Scientist: The target is a Bet v I/Major latex protein domain-containing protein from Vigna.

Target sequence: MGIVTTEREQVCAVAPARLFKAMAFDFGNVLPKAIPNLVKSAEIIGDGGPGSIKRIVLANGYVNQKVDVVDEENYVYHYTVDEGSVISETLEKVCYEYKLEANPKGGCMIKCTIKYYTKGDAELTDEFLKVNNEISAGFTKAVEDYLLANPDYN

Starting minibinder: GIEVLEEILKEILSIRDSKTMKEALEELKRIAEEEGYVRAKRIIEKLLRFFREDEIEEGSYLLYFAMSYNNIRAAIRRDDEELRRR

Modelled complex:
Amino acid sequence: MGIVTTEREQVCAVAPARLFKAMAFDFGNVLPKAIPNLVKSAEIIGDGGPGSIKRIVLANGYVNQKVDVVDEENYVYHYTVDEGSVISETLEKVCYEYKLEANPKGGCMIKCTIKYYTKGDAELTDEFLKVNNEISAGFTKAVEDYLLANPDYN
Amino acid sequence: GIEVLEEILKEILSIRDSKTMKEALEELKRIAEEEGYVRAKRIIEKLLRFFREDEIEEGSYLLYFAMSYNNIRAAIRRDDEELRRR
């Protein structure tokens, strides 16, 4: 089993508290509205803290996110995908590690580390890693766009 | 062969237009079928079901492809091993 790690930073115009709430606590309401053609439904199984499962139903497939860390004070949110459509003969699990940092000029910086746990001696191409980072960034961008379009969201 | 299939698969990762990606996946499927890569063909067929005009937005097709990429690549390699054994 090997570990491949990628890191990204992404500027976001939404304050960290608003973005964190949408991502970590209210994703079941937000995701289907932010990306309606992709996400058909989303729900939390559990109390939303560590050990809870976020089930995201897609047009064809699903992703189960197992919550590892929820630190609202420091805007740290970690989860693991170890079952669903993304798991393959090459991947055991994928861990997503988010930290939001307030931007003094407004909004926040989204920092995301993605750790890919490979099966056996499987290899991941650089092209795949780049695309998966783009997809992950696209999800947070979609949430940002939704929140900007819906100023009444609280 | 495997080199062609893997090169096309890699090129598809750079495509950012749903119609163009669908066409490239159809070409990949056609080559896989012609050359006996049965497992790869089946996975590509499942993926192509998401490329209906009414259900794909800019980011959606990329997610579906990325979710399938490693499975398709693994299937190509497994099919190739069996074909080389003949």

Colleague: Every structure and binding effect here is a computer prediction rather than a measurement.

Scientist: The starting design is our template, the design to beat. On the binder's fourth helix, Leu63 rests against the target's Leu38 and Ile135. What is predicted for binding with Leu63 to Arg?

Colleague: Decline. It is a large one, and the mutant has no reliable placement on the target. A charge probably sits badly among these hydrophobic side chains.

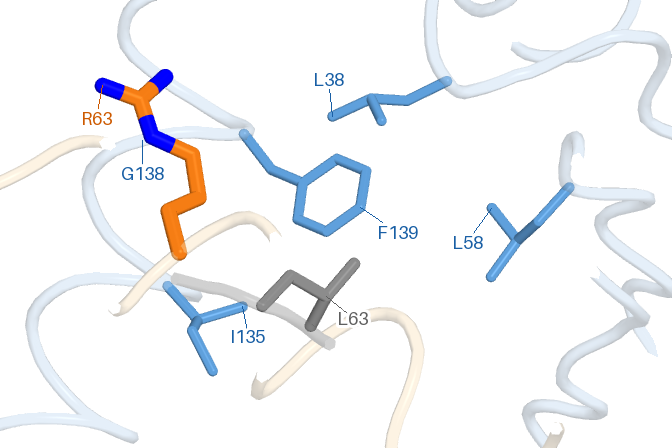
Leu63 to Arg near target Leu38 and Ile135, with the old side chain gray, the new one orange and target residues blue. The close-ups each come from a single predicted structure, whose polar contacts are dashed; some don't hold up in repeat predictions, and the text doesn't count them.

Scientist: On that helix, Ser60 grazes target Asn37 and Leu38, while Asn70 lies against target Thr90 and Phe128. Do Ser60 to Phe and Asn70 to Phe together strengthen binding?

Colleague: No, predicted binding gets weaker, and the binder's position becomes uncertain. Either ring might be too bulky, but this mutant cannot tell us which.

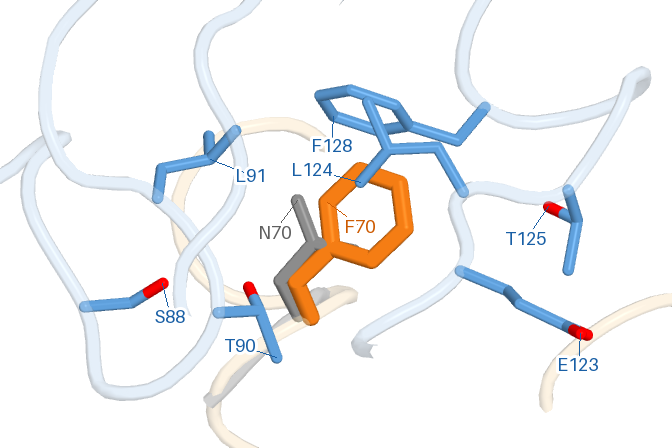
Asn70 to Phe, overlaid on the template's pose, near target Thr90 and Phe128.

Scientist: Binder Arg16, in a loop, forms a salt bridge with target Glu134. A basic question: what does Arg16 to Leu do to affinity?

Colleague: It reduces predicted affinity, leaving no dependable pose. Leucine cannot pair with glutamate, so the missing salt bridge is the likely cause.

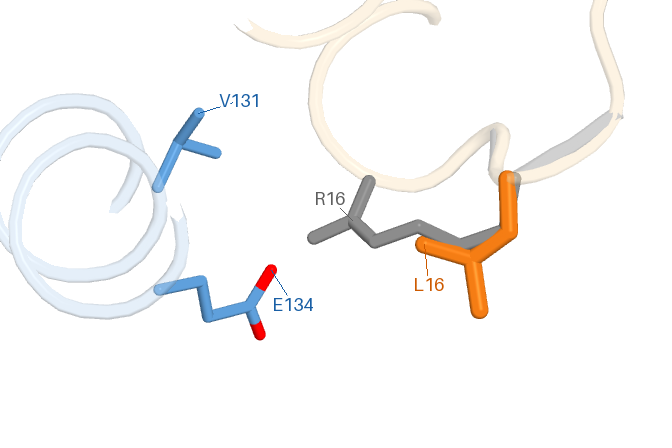
Arg16 to Leu, overlaid on the template's pose, near target Val131 and Glu134.

Scientist: Evaluate Ile43 to Lys with Leu63 to Phe. Ile43, on the third helix, has no lasting target contact, and Leu63 touches target Leu38 and Ile135.

Colleague: Predicted affinity increases greatly, so this mutant becomes the template. Phe63 keeps those partners and also reaches target Leu58 and Phe139, while Lys43 makes no consistent contact. Elsewhere, binder Asn70 gains a backbone hydrogen bond with target Thr90, and binder Lys10 loses its salt bridge to target Glu127. The ring plausibly fills the hydrophobic patch better, though neither edit is tested alone.

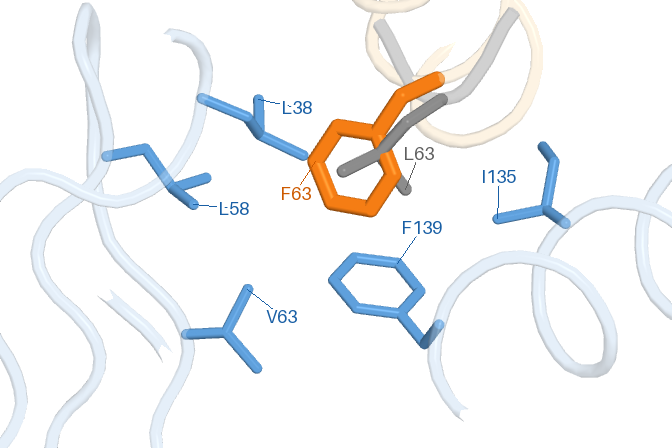
Leu63 to Phe among target Leu38, Leu58, Ile135 and Phe139.

Scientist: Ala66, on the fourth helix, only brushes target Phe128, Val131 and Ile135. What is the prediction for Ala66 to Gly?

Colleague: Decline. The drop is steep. Gly66 no longer reaches Val131, and binder Tyr69, Asn70 and Asn71 lose their hydrogen bonds to target Thr125, Thr90 and Ser88, respectively. Glycine removes a methyl group and tends to destabilize helices, which may unsettle this whole stretch.

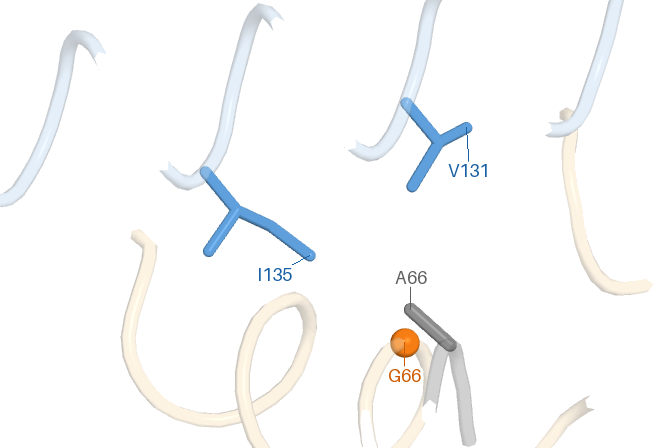
Ala66 to Gly beside target Val131 and Ile135.

Scientist: At that same lightly touching position, does Ala66 to Glu strengthen binding?

Colleague: No, binding is predicted to be far weaker, with no trustworthy pose. Glutamate probably forces bulk and charge into a tight, nonpolar space that suits alanine.

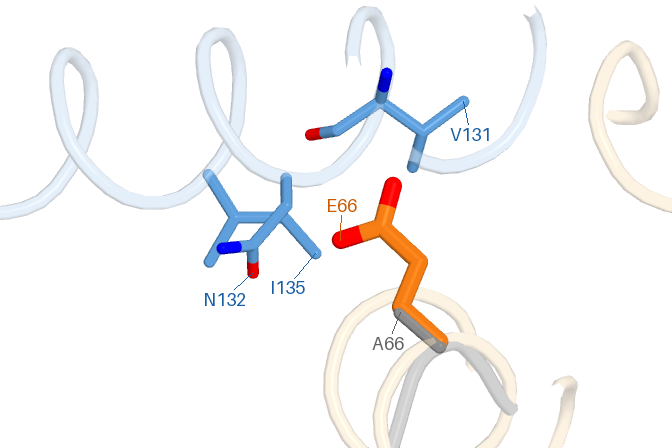
Ala66 to Glu, overlaid on the template's pose, near target Val131, Asn132 and Ile135.

Scientist: Leu13, on the first helix, touches target Glu127 and Val131. Asn70 meets target Thr90 and Phe128, and Arg78 has no persistent contact in this template. What do Leu13 to Val, Asn70 to Gln and Arg78 to Tyr do to affinity?

Colleague: They reduce it in the predictions. Val13 keeps only Glu127, Gln70 adds target Leu124 but lacks the backbone bond with Thr90, and Tyr78 finds no regular partner. Binder Lys10 regains its salt bridge, but binder Tyr64 and Asn71 lose hydrogen bonds. Valine may be too short and glutamine too long, though their effects are entangled.

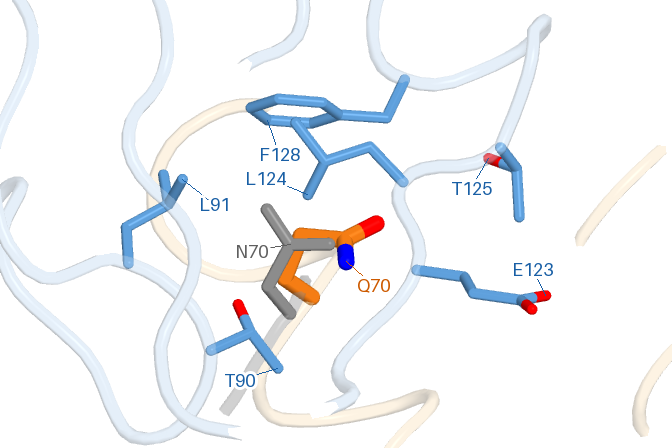
Asn70 to Gln near target Thr90, Leu124 and Phe128.

Scientist: Starting again from Leu13 and Asn70, with those same partners, evaluate Leu13 to Met with Asn70 to Glu.

Colleague: Computed affinity decreases sharply. Yet Met13 adds target Phe128, and Glu70 reaches target Leu124 and hydrogen-bonds to the backbone of target Thr125. The backbone bond with Thr90 disappears, as does binder Tyr69's bond to Thr125. Partly burying a charge may cost more than the new contacts repay, but methionine could share the blame.

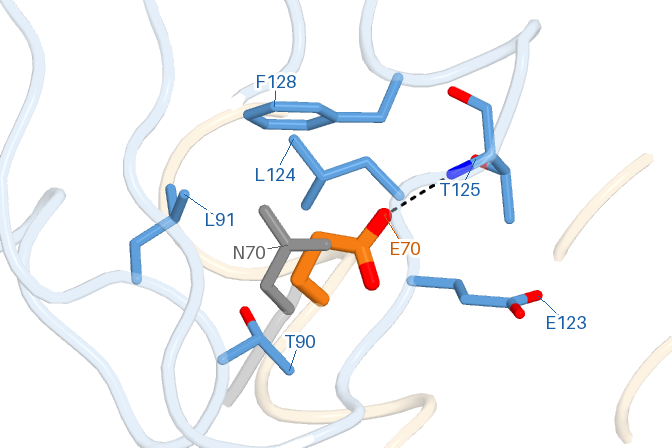
Asn70 to Glu near target Thr90, Leu124, Thr125 and Phe128.

Scientist: Binder Glu57, in a loop, touches target Asn37. Tyr64, on the fourth helix, lies against target Leu38, Leu58 and Asn60, hydrogen-bonding to Asn60's backbone. Ala66 skims the target's helix. What about Glu57 to Lys, Tyr64 to Leu and Ala66 to Gly?

Colleague: Decline. The predicted loss is large, and no clear pose emerges. Gly66 is already very costly alone, so we learn little about the other edits, although leucine cannot supply tyrosine's hydroxyl.

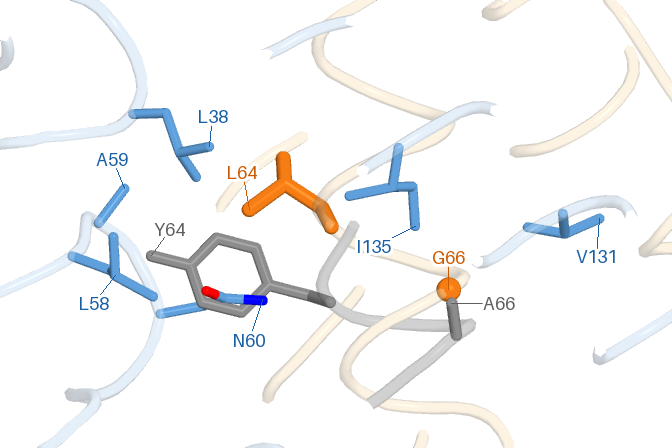
Tyr64 to Leu and Ala66 to Gly, with target Leu38, Leu58, Asn60, Val131 and Ile135.

Scientist: Binder Tyr69 touches target Thr125 and Phe128 and hydrogen-bonds to Thr125, while Leu13 and Ala66 both meet target Val131. Do Leu13 to Phe, Ala66 to Arg and Tyr69 to Gln strengthen binding?

Colleague: No, modelled binding gets much weaker, and the mutant cannot be placed with confidence. Arginine at 66 is a likely suspect, given the result with glutamate, but crowding at 13 or losing the ring at 69 could contribute.

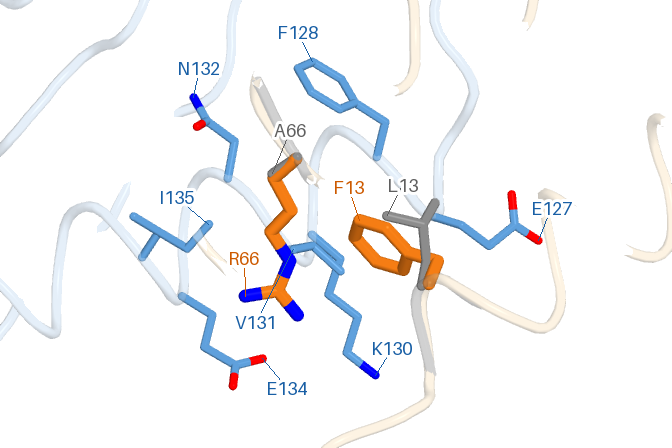
Leu13 to Phe and Ala66 to Arg, overlaid on the template's pose, near target Glu127, Phe128, Val131 and Ile135.

Scientist: The fourth helix also faces a target loop. Binder Met67 touches its Ser85 and Val86, and Asn71 hydrogen-bonds to its Ser88. What do Met67 to Asn and Asn71 to Gln do to affinity?

Colleague: They cut predicted affinity heavily, even though binder Lys10's salt bridge returns. Asn67 retains only Val86. Gln71 still touches Ser88 but bonds to Ser85's backbone instead. Less nonpolar surface at 67 or excess length at 71 could explain it.

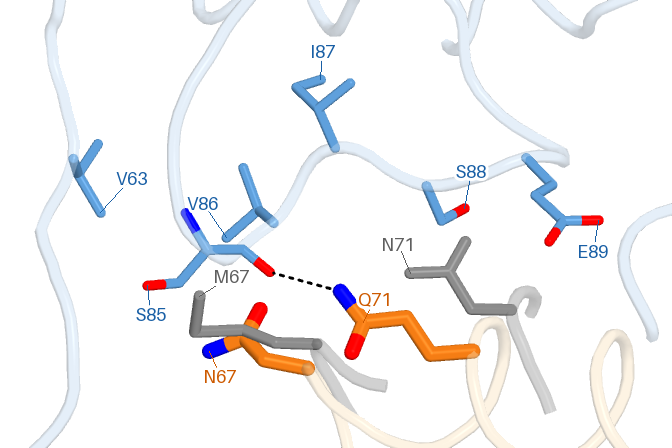
Asn71 to Gln and Met67 to Asn beside target Ser85, Val86 and Ser88.

Scientist: Binder Lys10 touches target Glu127, and Tyr69 meets target Thr125 and Phe128. Arg73 also touches Thr125 and hydrogen-bonds to target Glu123's backbone. Evaluate Lys10 to Leu, Tyr69 to Glu and Arg73 to Lys.

Colleague: Expected affinity decreases markedly, and the binding arrangement is unresolved. The edits cannot be separated, but together they remove a ring and shift the charge toward negative beside an acidic stretch of the target, which may be unfavorable.

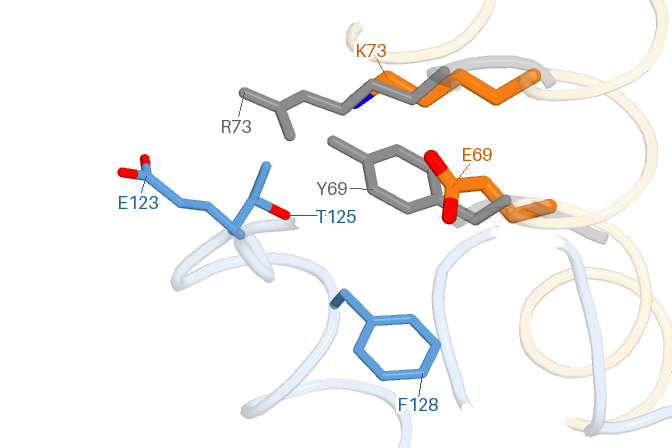
Tyr69 to Glu and Arg73 to Lys near target Glu123, Thr125 and Phe128.

Scientist: What is the verdict on Asn70 to Met by itself, at the spot against target Thr90 and Phe128?

Colleague: Decline. Predicted binding falls a long way, without a credible pose. Here the edit at 70 is isolated. Alongside the Phe, Gln and Glu mutants, it suggests that larger side chains fit poorly, whatever their polarity.

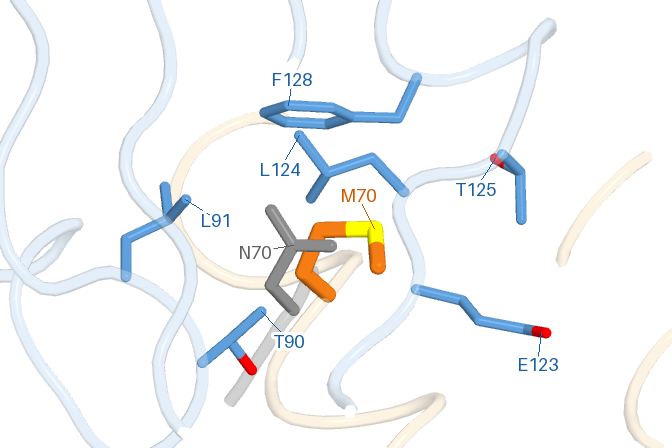
Asn70 to Met near target Thr90, Leu124 and Phe128.

Scientist: Binder Asn71 touches and hydrogen-bonds to target Ser88. Does Asn71 to Tyr strengthen binding?

Colleague: No, it is predicted to be much weaker, and the binder sits differently. Tyr71 now touches target Asn60, Gly61 and Ser85, with hydrogen bonds to the backbones of target Tyr62 and Ser85. The ring probably does not fit the original site.

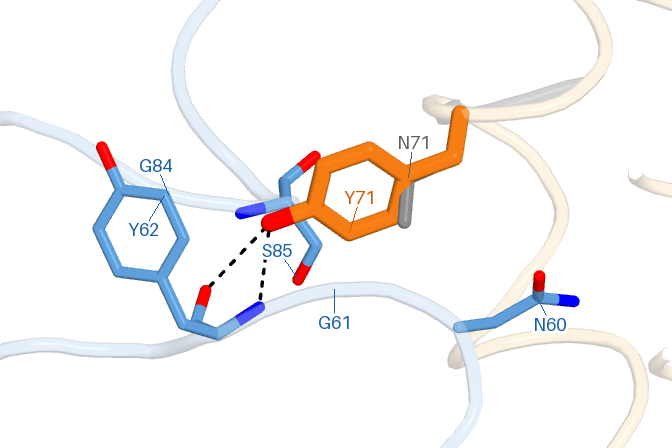
Asn71 to Tyr, with the old binder overlaid on the new pose, near target Asn60, Gly61, Tyr62 and Ser85.

Scientist: And what does Asn71 to Asp do to affinity, at that same contact with Ser88?

Colleague: It raises predicted affinity, making this the template. Asp71 keeps the Ser88 bond and adds one to target Glu89's backbone, despite that residue's nearby negative charge. Binder Phe63 and Tyr64 pick up target Val86, while Tyr69's bond to Thr125 and Asn70's with Thr90 are lost. Aspartate likely preserves asparagine's fit while accepting hydrogen bonds more strongly.

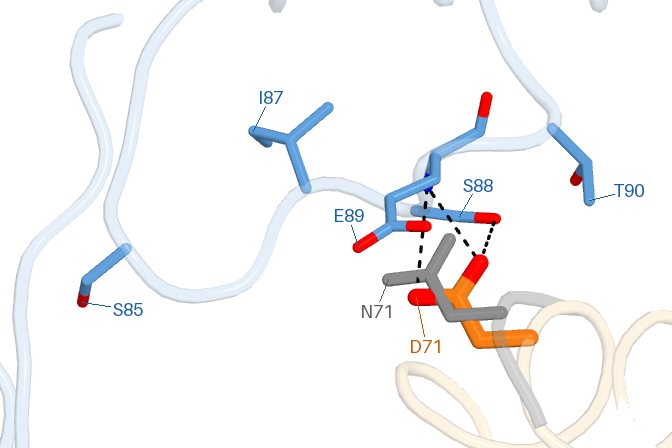
Asn71 to Asp beside target Ser88 and Glu89.

Scientist: Evaluate Lys22 to Val, Asp54 to Glu and Ser60 to Asp. Lys22, on the second helix, and Asp54, in a loop, have no stable target contact. Ser60 grazes target Asn37 and Leu38.

Colleague: Predicted affinity increases, and all three edits carry forward. Asp60 settles against Leu38, Glu54 just reaches target Ala59, and Val22 has no steady partner. Binder Lys10, Leu13 and Phe50 gain contacts, while Leu62 and Phe63 lose some, and a salt bridge from binder Lys43 to target Glu89 goes. These shifts do not clearly explain the gain or single out an edit.

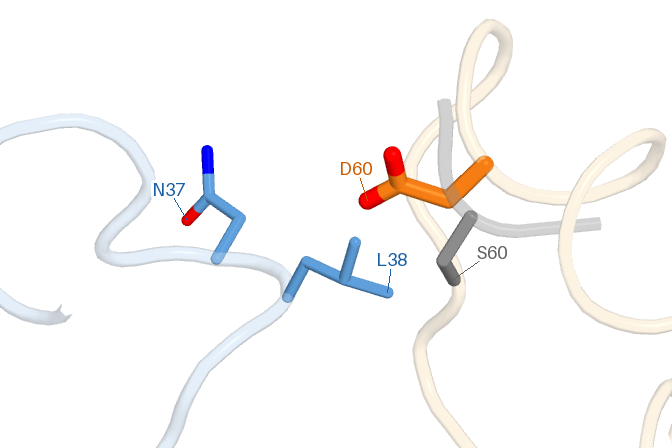
Ser60 to Asp beside target Asn37 and Leu38.

Scientist: Which design comes out best overall?

Colleague: That last mutant, which carries Lys22 to Val, Ile43 to Lys, Asp54 to Glu, Ser60 to Asp, Leu63 to Phe and Asn71 to Asp. It is predicted to bind far better than the start, with a confidently modelled interface.

Final sequence: GIEVLEEILKEILSIRDSKTMVEALEELKRIAEEEGYVRAKRKIEKLLRFFREEEIEEGDYLFYFAMSYNDIRAAIRRDDEELRRR

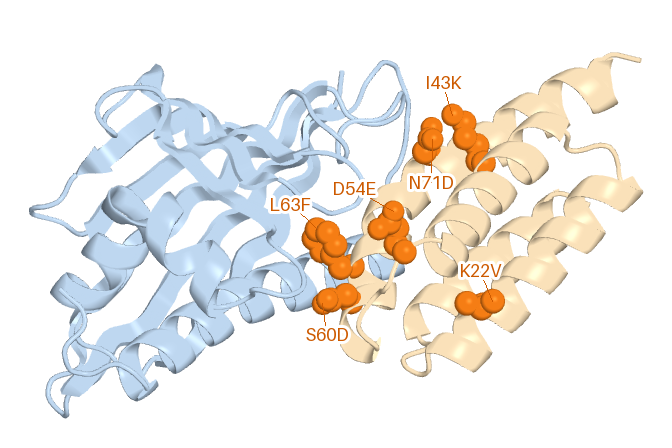
The final complex, with the target pale blue, the binder pale orange and side chains that differ from the start as orange spheres.

Scientist: So what does this target want from a binder?

Colleague: The predictions favor an interface carried mainly by the binder's fourth helix. Position 63 suits a large hydrophobic side chain, such as phenylalanine, against target Leu38, Leu58, Ile135 and Phe139. Position 66 suits alanine, and 70 asparagine. Aspartate does best among the residues tried at 71, although its contacts do not persist clearly in the final model.

Around these, the favored design keeps Leu13 against target Val131, Tyr64 against target Leu38 and Asn60, Met67 against target Leu58 and Ser85, and Tyr69 against target Thr125 and Phe128, though none is tested alone. Binder Arg16 and Arg78 pair with target Glu134 and Glu89, and Arg73 bonds to target Glu123's backbone.

The predictions argue against arginine at 63, glycine or large charged residues at 66, bigger side chains at 70 or 71, and giving up Arg16's salt bridge.